The target is a bacterial MORN repeat variant: MEQSKPEDYVHYHKDGSVWARGQTRDGVPTGYWEWFRRDGVRMRSGYFERGEQVGEWTTYDRNGAIHKVTVIKPGKRS

The starting binder is a nanobody, numbered sequentially along its chain: QVQLQESGGGLVQAGESLRLSCAASGGTSSLQIMGWFRQAPGKEREFVASIDLLDDSTYAMDFVKGRFTISRDNSKNTLYLQMNSLKPEDTAVYYCAASSSPPVGFKERWFNYWGQGTQVTVSS

Folding the sequences together gives this model.
């Protein structure tokens, strides 16, 4: 059975600015994702694999500077 | 284990106000979003409003815009939904919801913790 192609996904704040963007596969988050405040400043970024957080996850302060980096190690459960 | 408990529901007349509360307990430091859903009889559970716990930014659906306000206690794990100018169509069970994953959408499948719900009934 062939895997479906990932689709670009964007969701917006009410004012039309980007709230979140990334990709989904059959409605499930995959790949690199970014979230933004209404002023366009990035608030978090990270990676999904089959809907699960994986890899590096970064939060940013209101000035866009890195606040915290969390690394989700392969094979780790709950 | 995160646990959510709603309170504040009841029977009110159209035009009146209610404030719902949701107390969160257990490993709540991992939560990234909290919000409110509702389910009217015979309908699917629908998203109402959310607050991103990183910066307290809020999002509310257009059908409640200007009438409902989501907020939280700045030092506590308590989420509020202030509901003003209530209408009979607001009658539903209201659920507090939360997730430790970043919000990728506003559907129930994106929230992994749920309360038991509190009934709000608005009579005309």
């Amino acid at each position: 059975m062939e895997q479906s192609k990932p689709e670009d996904y964007v969701h917006y704040h009410k004012d039309g600015s980007v709230w979140a963007r990334g990709q989904t596969r059959d409605g499930v988050p995959t790949g690199y994702w970014e979230w933004f405040r209404r002023d366009g400043v990035r608030m978090r970024s990270g990676y999904f694999e089959r809907g699960e957080q994986v890899g590096e996850w970064t939060t940013y302060d209101r000035n866009g500077a890195i606040h915290k980096v969390t690394v989700i190690k392969p094979g780790k459960r709950s | 284990q995160v646990q959510l408990q709603e309170s504040g529901g009841g029977l009110v007349q159209a035009g009146e106000s209610l404030r719902l509360s949701c107390a969160a307990s257990g490993g709540t430091s991992s939560l990234q979003i909290m919000g409110w859903f509702r389910q009217a009889p015979g309908k699917e559970r629908e998203f109402v409003a959310s607050i991103d716990l990183l910066d307290d930014s809020t999002y509310a659906m257009d059908f409640v815009k200007g009438r409902f306000t989501i907020s939280r206690d700045n030092s506590k794990n308590t989420l509020y939904l202030q509901m003003n100018s209530l209408k009979p169509e607001d009658t539903a069970v209201y659920y507090c919801a939360a997730s430790s994953s970043p919000p990728v959408g506003f559907k129930e499948r994106w929230f992994n913790y749920w309360g038991q719900g509190t009934q709000v009934t608005v009579s005309s």

The site lies on the target's strands and neighbouring loops, with aromatic residues such as Trp19, Trp33 and Trp35 and basic ones such as Lys14, Arg37 and Arg44. The nanobody meets it mainly through its CDR2 and CDR3 loops. All structures and outcomes here are computer predictions, not measurements, and real binding may differ.

The binder's Tyr59, in CDR2, rests against target Lys14. Can Y59Q be made without losing binding? Yes, binding is predicted to hold steady. Gln59 hydrogen-bonds to target His13, perhaps making up for the lost ring. The starting design stays.

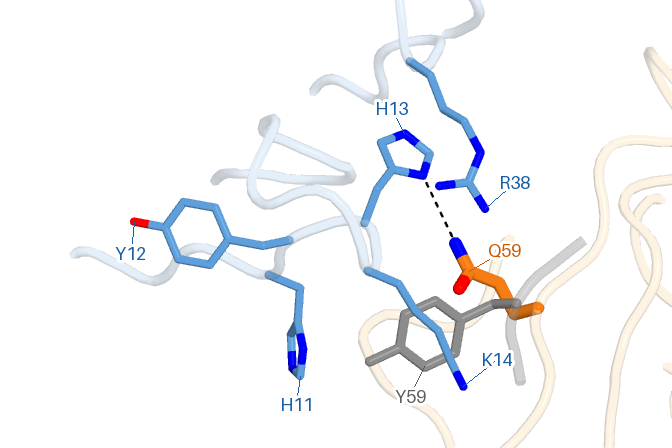
Y59Q near target His13 and Lys14, with the old side chain gray, the new one orange and target residues blue. In every panel, a dashed line is a polar contact in that particular model; the text follows the consensus of the predictions, so the two can differ.

Asp52, in the binder's CDR2, touches target Met43 and forms a salt bridge with Arg44. Does D52L improve, impair or maintain binding? It likely impairs it. The mutant has no reliable pose, plausibly because leucine cannot pair with the arginine's charge. Asp52 stays.

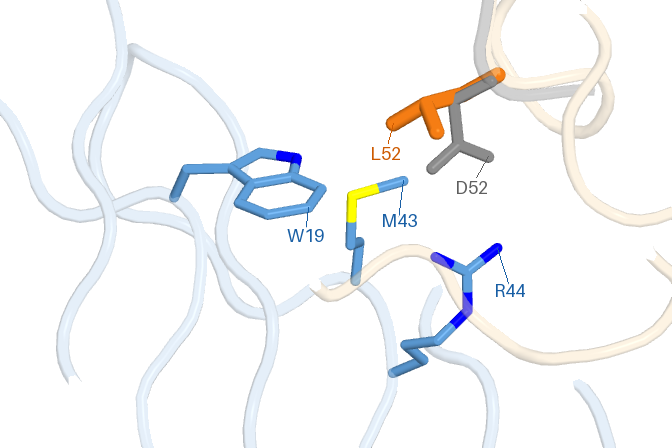
D52L overlaid on the earlier pose, with target Met43 and Arg44.

In the same loop, Asp55 forms a salt bridge with target Arg37. Is D55T an asset or a liability? It is a predicted liability, and no dependable pose emerges. Threonine is polar but neutral, so the missing charge is a likely cause. Asp55 stays.

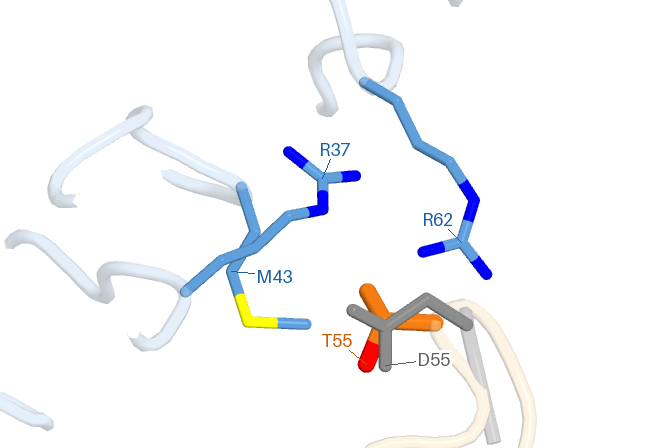
D55T overlaid on the earlier pose, with target Arg37 and Arg62.

The binder's Val104, in CDR3, sits against target Pro29, Trp33, Trp35 and Phe48, its backbone hydrogen-bonded to Tyr9. Does V104I at least match the best design so far? Yes, and it is predicted to surpass it. Ile104 keeps the bond and packs against Tyr9, Pro29 and Trp33, leaving Trp35 and Phe48. Its extra carbon may fit this hydrophobic patch better. V104I is carried forward.

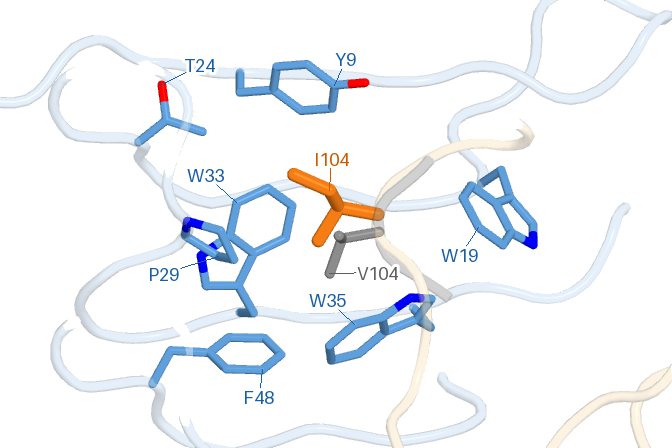
V104I among target Tyr9, Pro29, Trp33, Trp35 and Phe48.

Arg109, also in CDR3, only grazes target Gly27. Is the R109K mutant a weaker binder than the best design so far? No, it is modelled as equivalent. Lys109 finds no lasting contact, and binder Ala60 loses its backbone bond to target Lys14. Position 109 seems peripheral, and the mutation is not kept.

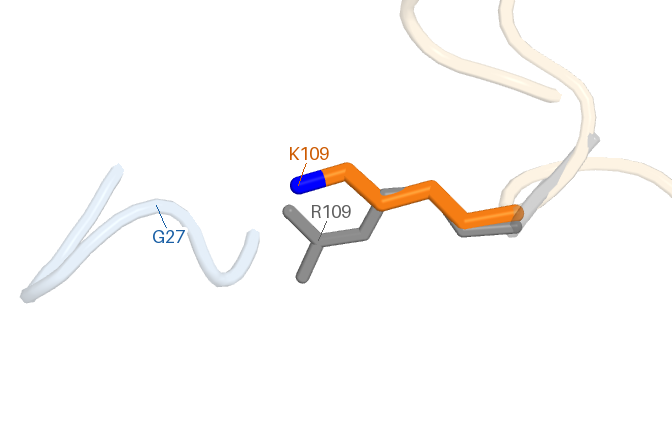
R109K beside target Gly27.

The binder's Leu54, in CDR2, lies against target Met43 and Thr59. Would L54Y help or hurt? Neither, by prediction. Tyr54 keeps that packing and also reaches target Tyr60 and His67, hydrogen-bonding to the first's backbone and to the second. Binder Asp55 gains a backbone bond to target Arg62. The contacts do not explain why these additions bring no gain, and Leu54 stays.

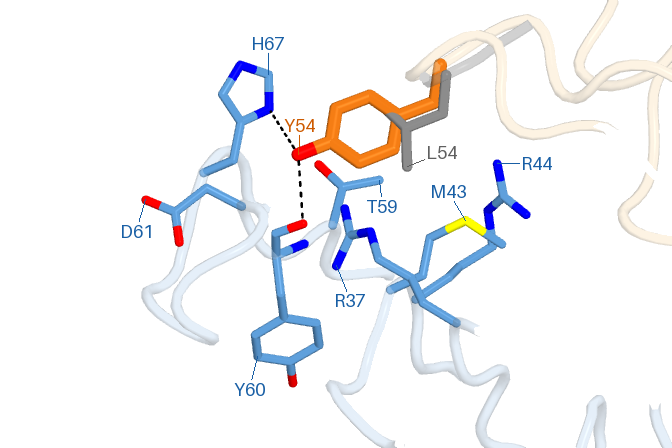
L54Y with target Met43, Thr59, Tyr60 and His67.

Pro103, in CDR3, makes a backbone hydrogen bond to target Trp35. Can P103V be made without losing binding? No, predicted binding drops sharply, and the mutant cannot be placed with confidence. Proline's ring restricts the backbone, so it may hold the loop in the shape this bond requires. Pro103 stays.

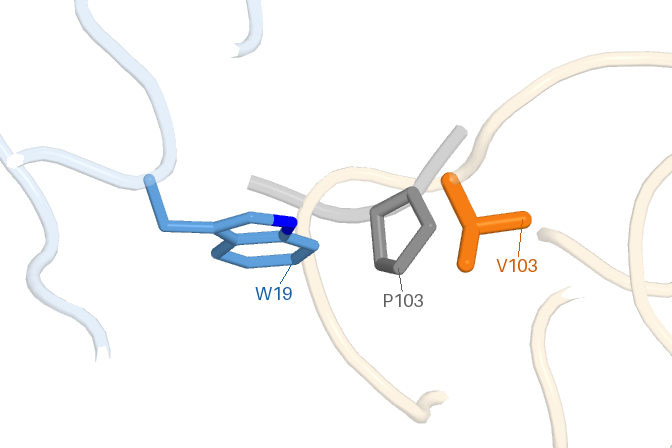
P103V beside target Trp19.

With Ile104 in place, the binder's Tyr59 packs against target His13 and Lys14. Does Y59Q improve, impair or maintain binding in this setting? It likely improves it. Gln59 only brushes target Tyr12, His13, Trp19 and Arg38, while binder Asp62 gains packing against Lys14. These light contacts do not clearly explain the gain, but a mutation's effect can evidently depend on its background. Y59Q is carried forward.

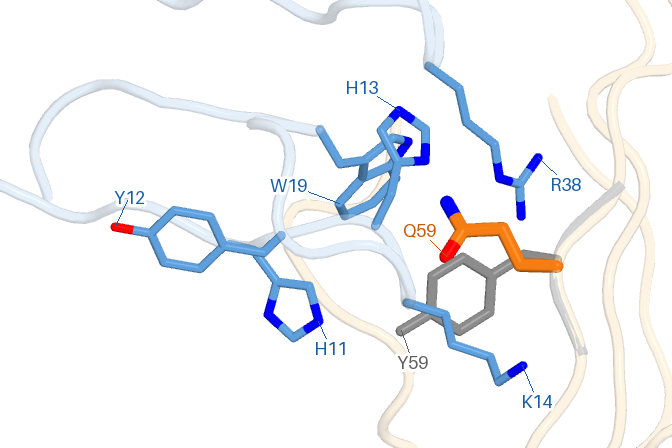
Y59Q near target Tyr12, His13, Lys14, Trp19 and Arg38.

The binder's Gln32, in CDR1, hydrogen-bonds to target Arg44, and Asp55 now pairs with both Arg37 and Arg62. Is Q32K with D55Q an asset or a liability? It is a large predicted liability, with no reliable pose. A positive charge arrives near one arginine and a negative charge leaves the others, so either mutation could be responsible. Neither is kept.

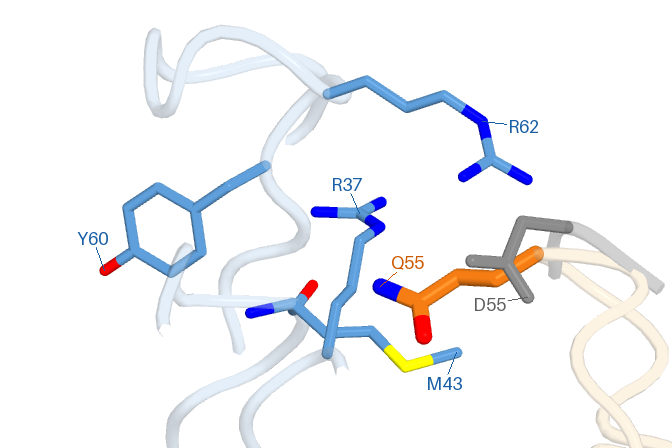
D55Q overlaid on the earlier pose, with target Arg37 and Arg62.

In CDR3, Pro102 nestles against target Trp35, Arg44, Gln53 and Trp57, while Pro103 lies on Trp19 and bonds to Trp35. Does P102L with P103D at least match the best design so far? No, it is predicted to fall far short, and its placement is uncertain. Removing both prolines may loosen the loop, though their effects cannot be separated here. Both prolines stay.

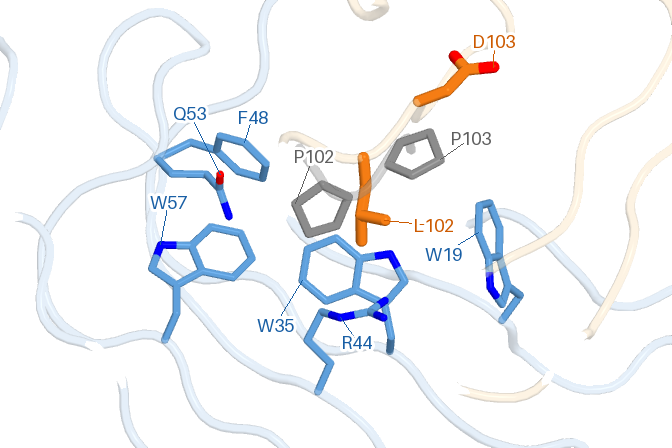
P102L and P103D with target Trp19, Trp35, Arg44 and Trp57.

The binder's Ile104 packs against target Tyr9, Pro29 and Trp33, with a backbone bond to Tyr9. Is the I104L mutant a weaker binder? Yes, it is modelled as much weaker. Leu104 makes the contacts valine once made, while binder Asp62 loses its packing and salt bridge with target Lys14. The local contacts do not explain the drop. Valine and isoleucine both branch next to the backbone, which may suit this loop. Ile104 stays.

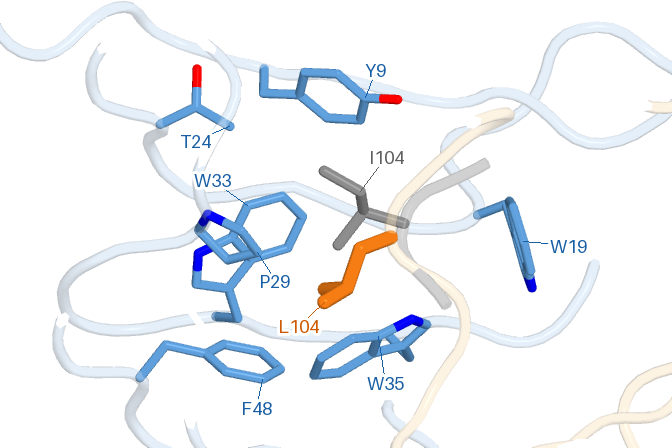
I104L among target Tyr9, Pro29, Trp33, Trp35 and Phe48.

The binder's Pro102 sits against target Trp35, Arg44, Gln53 and Trp57. Would P102N alone help or hurt? It is expected to hurt. Asn102 keeps most of the packing and hydrogen-bonds to Arg44 and Gln53, but binder Gln32 loses its bond to Arg44 and Pro103 comes off target Trp19. Proline's shape seems to be worth more than the new bonds, and it stays.

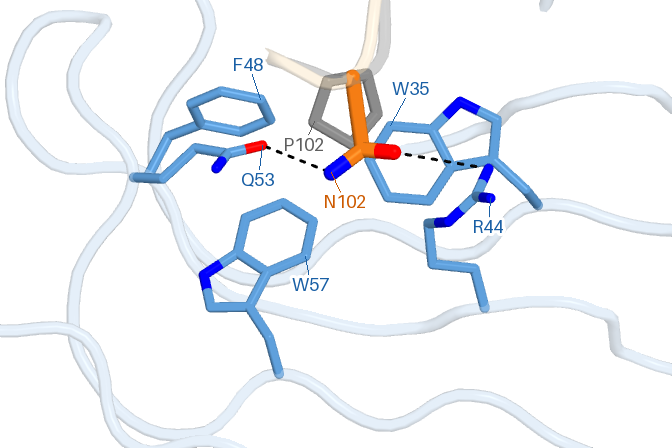
P102N with target Trp35, Arg44, Gln53 and Trp57.

In CDR3, Ser101 touches target Gln53, and Gly105 skims Tyr9, His11 and Trp19. Can S101D and G105D be made together without losing binding? Yes, binding is predicted to improve. Asp101 hydrogen-bonds to Gln53 and pairs with target Arg77, while Asp105 bonds to Tyr9 and packs against His11. Binder Pro103 gains a backbone bond to Trp19, and Ile104 loses its own to Tyr9. The added polar contacts may help, but neither mutation can be credited alone. Both are carried forward.

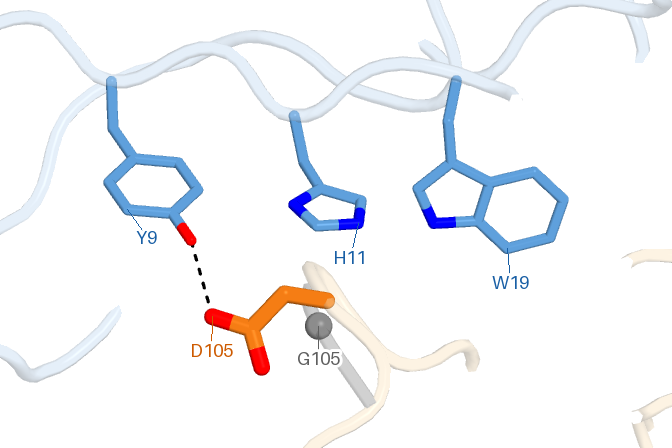
G105D with target Tyr9, His11 and Trp19.

Pro102 still lies against target Trp35, Arg44, Gln53 and Trp57, and the binder's Trp110, later in CDR3, covers target Pro29. Does P102R with W110L improve, impair or maintain binding? It likely impairs it severely, leaving no dependable pose. Arginine could crowd and repel Arg44, and leucine offers Pro29 less surface. The cause could be either or both, and neither is kept.

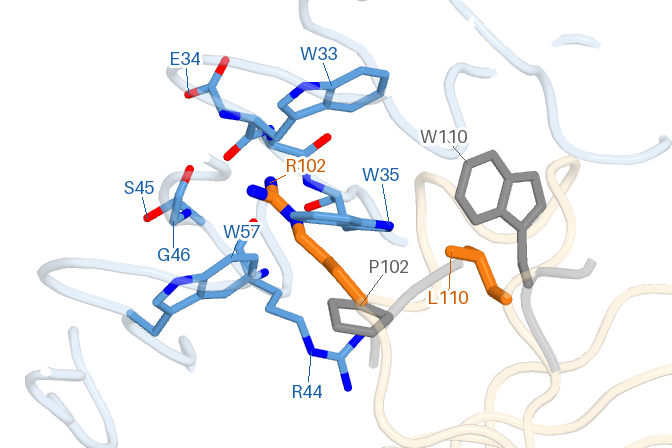
P102R and W110L overlaid on the earlier pose, with target Trp33, Trp35, Arg44 and Trp57.

The binder's Asp101 hydrogen-bonds to target Gln53 and forms a salt bridge with Arg77. Is D101T an asset or a liability? It is a predicted asset. Thr101 gives up both interactions and packs against target Phe48 and Gln53. Its methyl group may suit the aromatic neighbour, and a salt bridge to the target's probably flexible tail may have been worth little. D101T is carried forward.

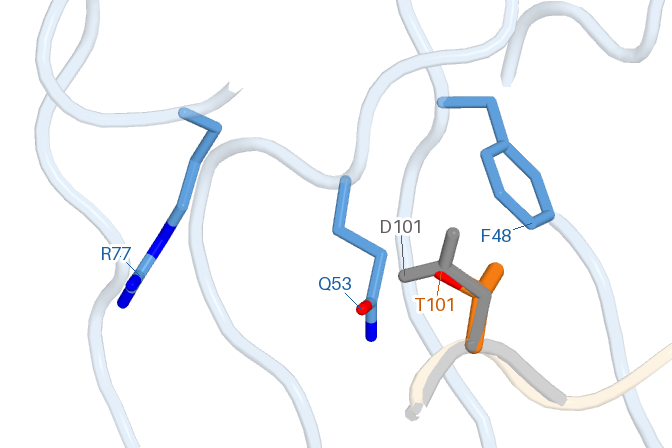
D101T with target Phe48, Gln53 and Arg77.

In CDR2, Leu54 now packs against target Met43, Arg44 and Thr59. Does L54E at least match the best design so far? No, its predicted binding falls far short. Glu54 touches only Thr59. Binder Gln32 loses a backbone bond to Arg44, though Pro102 regains contact with target Gln53. Since leucine and tyrosine both serve here, the position probably needs nonpolar surface against Met43. Leu54 stays.

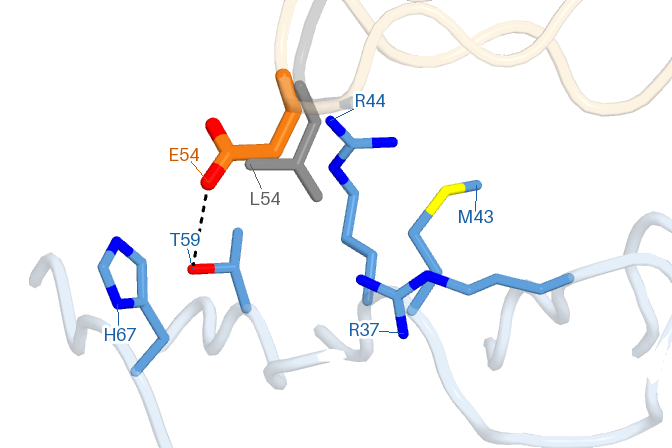
L54E with target Met43, Arg44 and Thr59.

The binder's Asp55 forms salt bridges with target Arg37 and Arg62, and also meets Arg62 through packing and a backbone bond. Is the D55E mutant a weaker binder? Yes, it is modelled as weaker. Glu55 keeps the salt bridges and packing but loses the backbone bond. Again binder Gln32 loses its backbone bond to target Arg44, and Pro102 picks up Gln53. Length seems to matter as well as charge, so Asp55 stays.

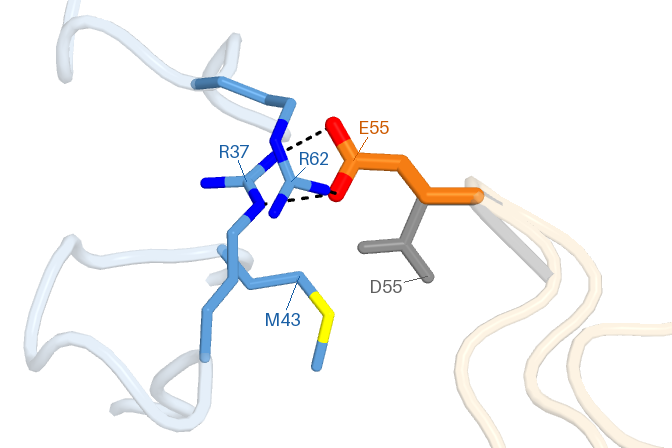
D55E with target Arg37 and Arg62.

In CDR3, Pro102 rests against target Trp35, Arg44 and Trp57, while Pro103 lies on Trp19 and makes backbone bonds to Trp19 and Trp35. Would P102H with P103D help or hurt? The pair is expected to hurt badly, and no reliable pose is found. Polar, more flexible residues probably suit these tryptophans poorly, although the two effects cannot be told apart. Neither mutation is kept.

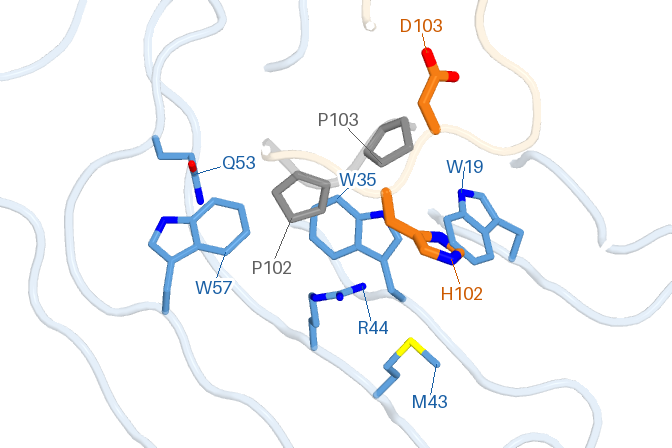
P102H and P103D overlaid on the earlier pose, with target Trp19, Trp35, Arg44 and Trp57.

The best design overall carries Y59Q, S101T, V104I and G105D. It has a confidently modelled interface and is predicted to bind far better than the start. Its sequence is: QVQLQESGGGLVQAGESLRLSCAASGGTSSLQIMGWFRQAPGKEREFVASIDLLDDSTQAMDFVKGRFTISRDNSKNTLYLQMNSLKPEDTAVYYCAASSTPPIDFKERWFNYWGQGTQVTVSS

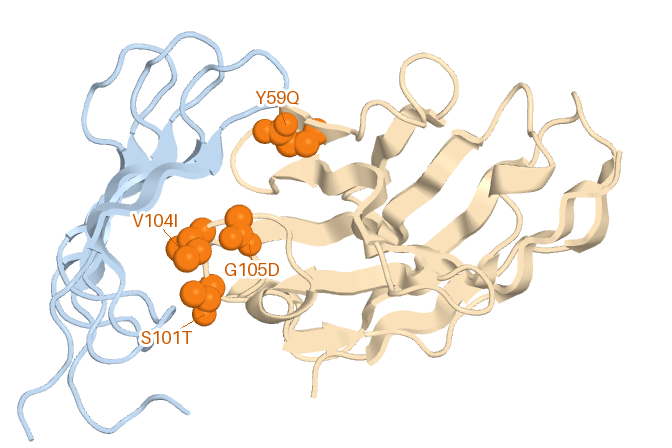
The final complex, with the target pale blue, the binder pale orange and side chains that differ from the start as orange spheres.

The predictions favor a CDR3 shaped to the target's aromatic surface. That means prolines at binder positions 102 and 103 against target Trp19, Trp35 and Trp57, isoleucine at 104 against Tyr9, Pro29 and Trp33, and threonine at 101 beside Phe48. Binder Asp105 bonds to target Tyr9, though it was never tried alone. Binder Phe106 and Trp110 add packing whose individual worth is untested.

On the target's basic side, the predictions favor aspartates at binder positions 52 and 55, facing Arg44 and the Arg37 and Arg62 pair, with leucine or tyrosine at 54 over Met43. In the final model, binder Gln32 bonds to target Arg44, Gln59 bonds to His13, and framework Asp62 pairs with Lys14.

The predictions argue against replacing either proline, removing the charge at 52 or 55, lengthening the acid at 55, or putting glutamate at 54 or leucine at 104. Extra hydrogen bonds and salt bridges do not reliably raise predicted binding here, where side-chain shape appears to matter just as much.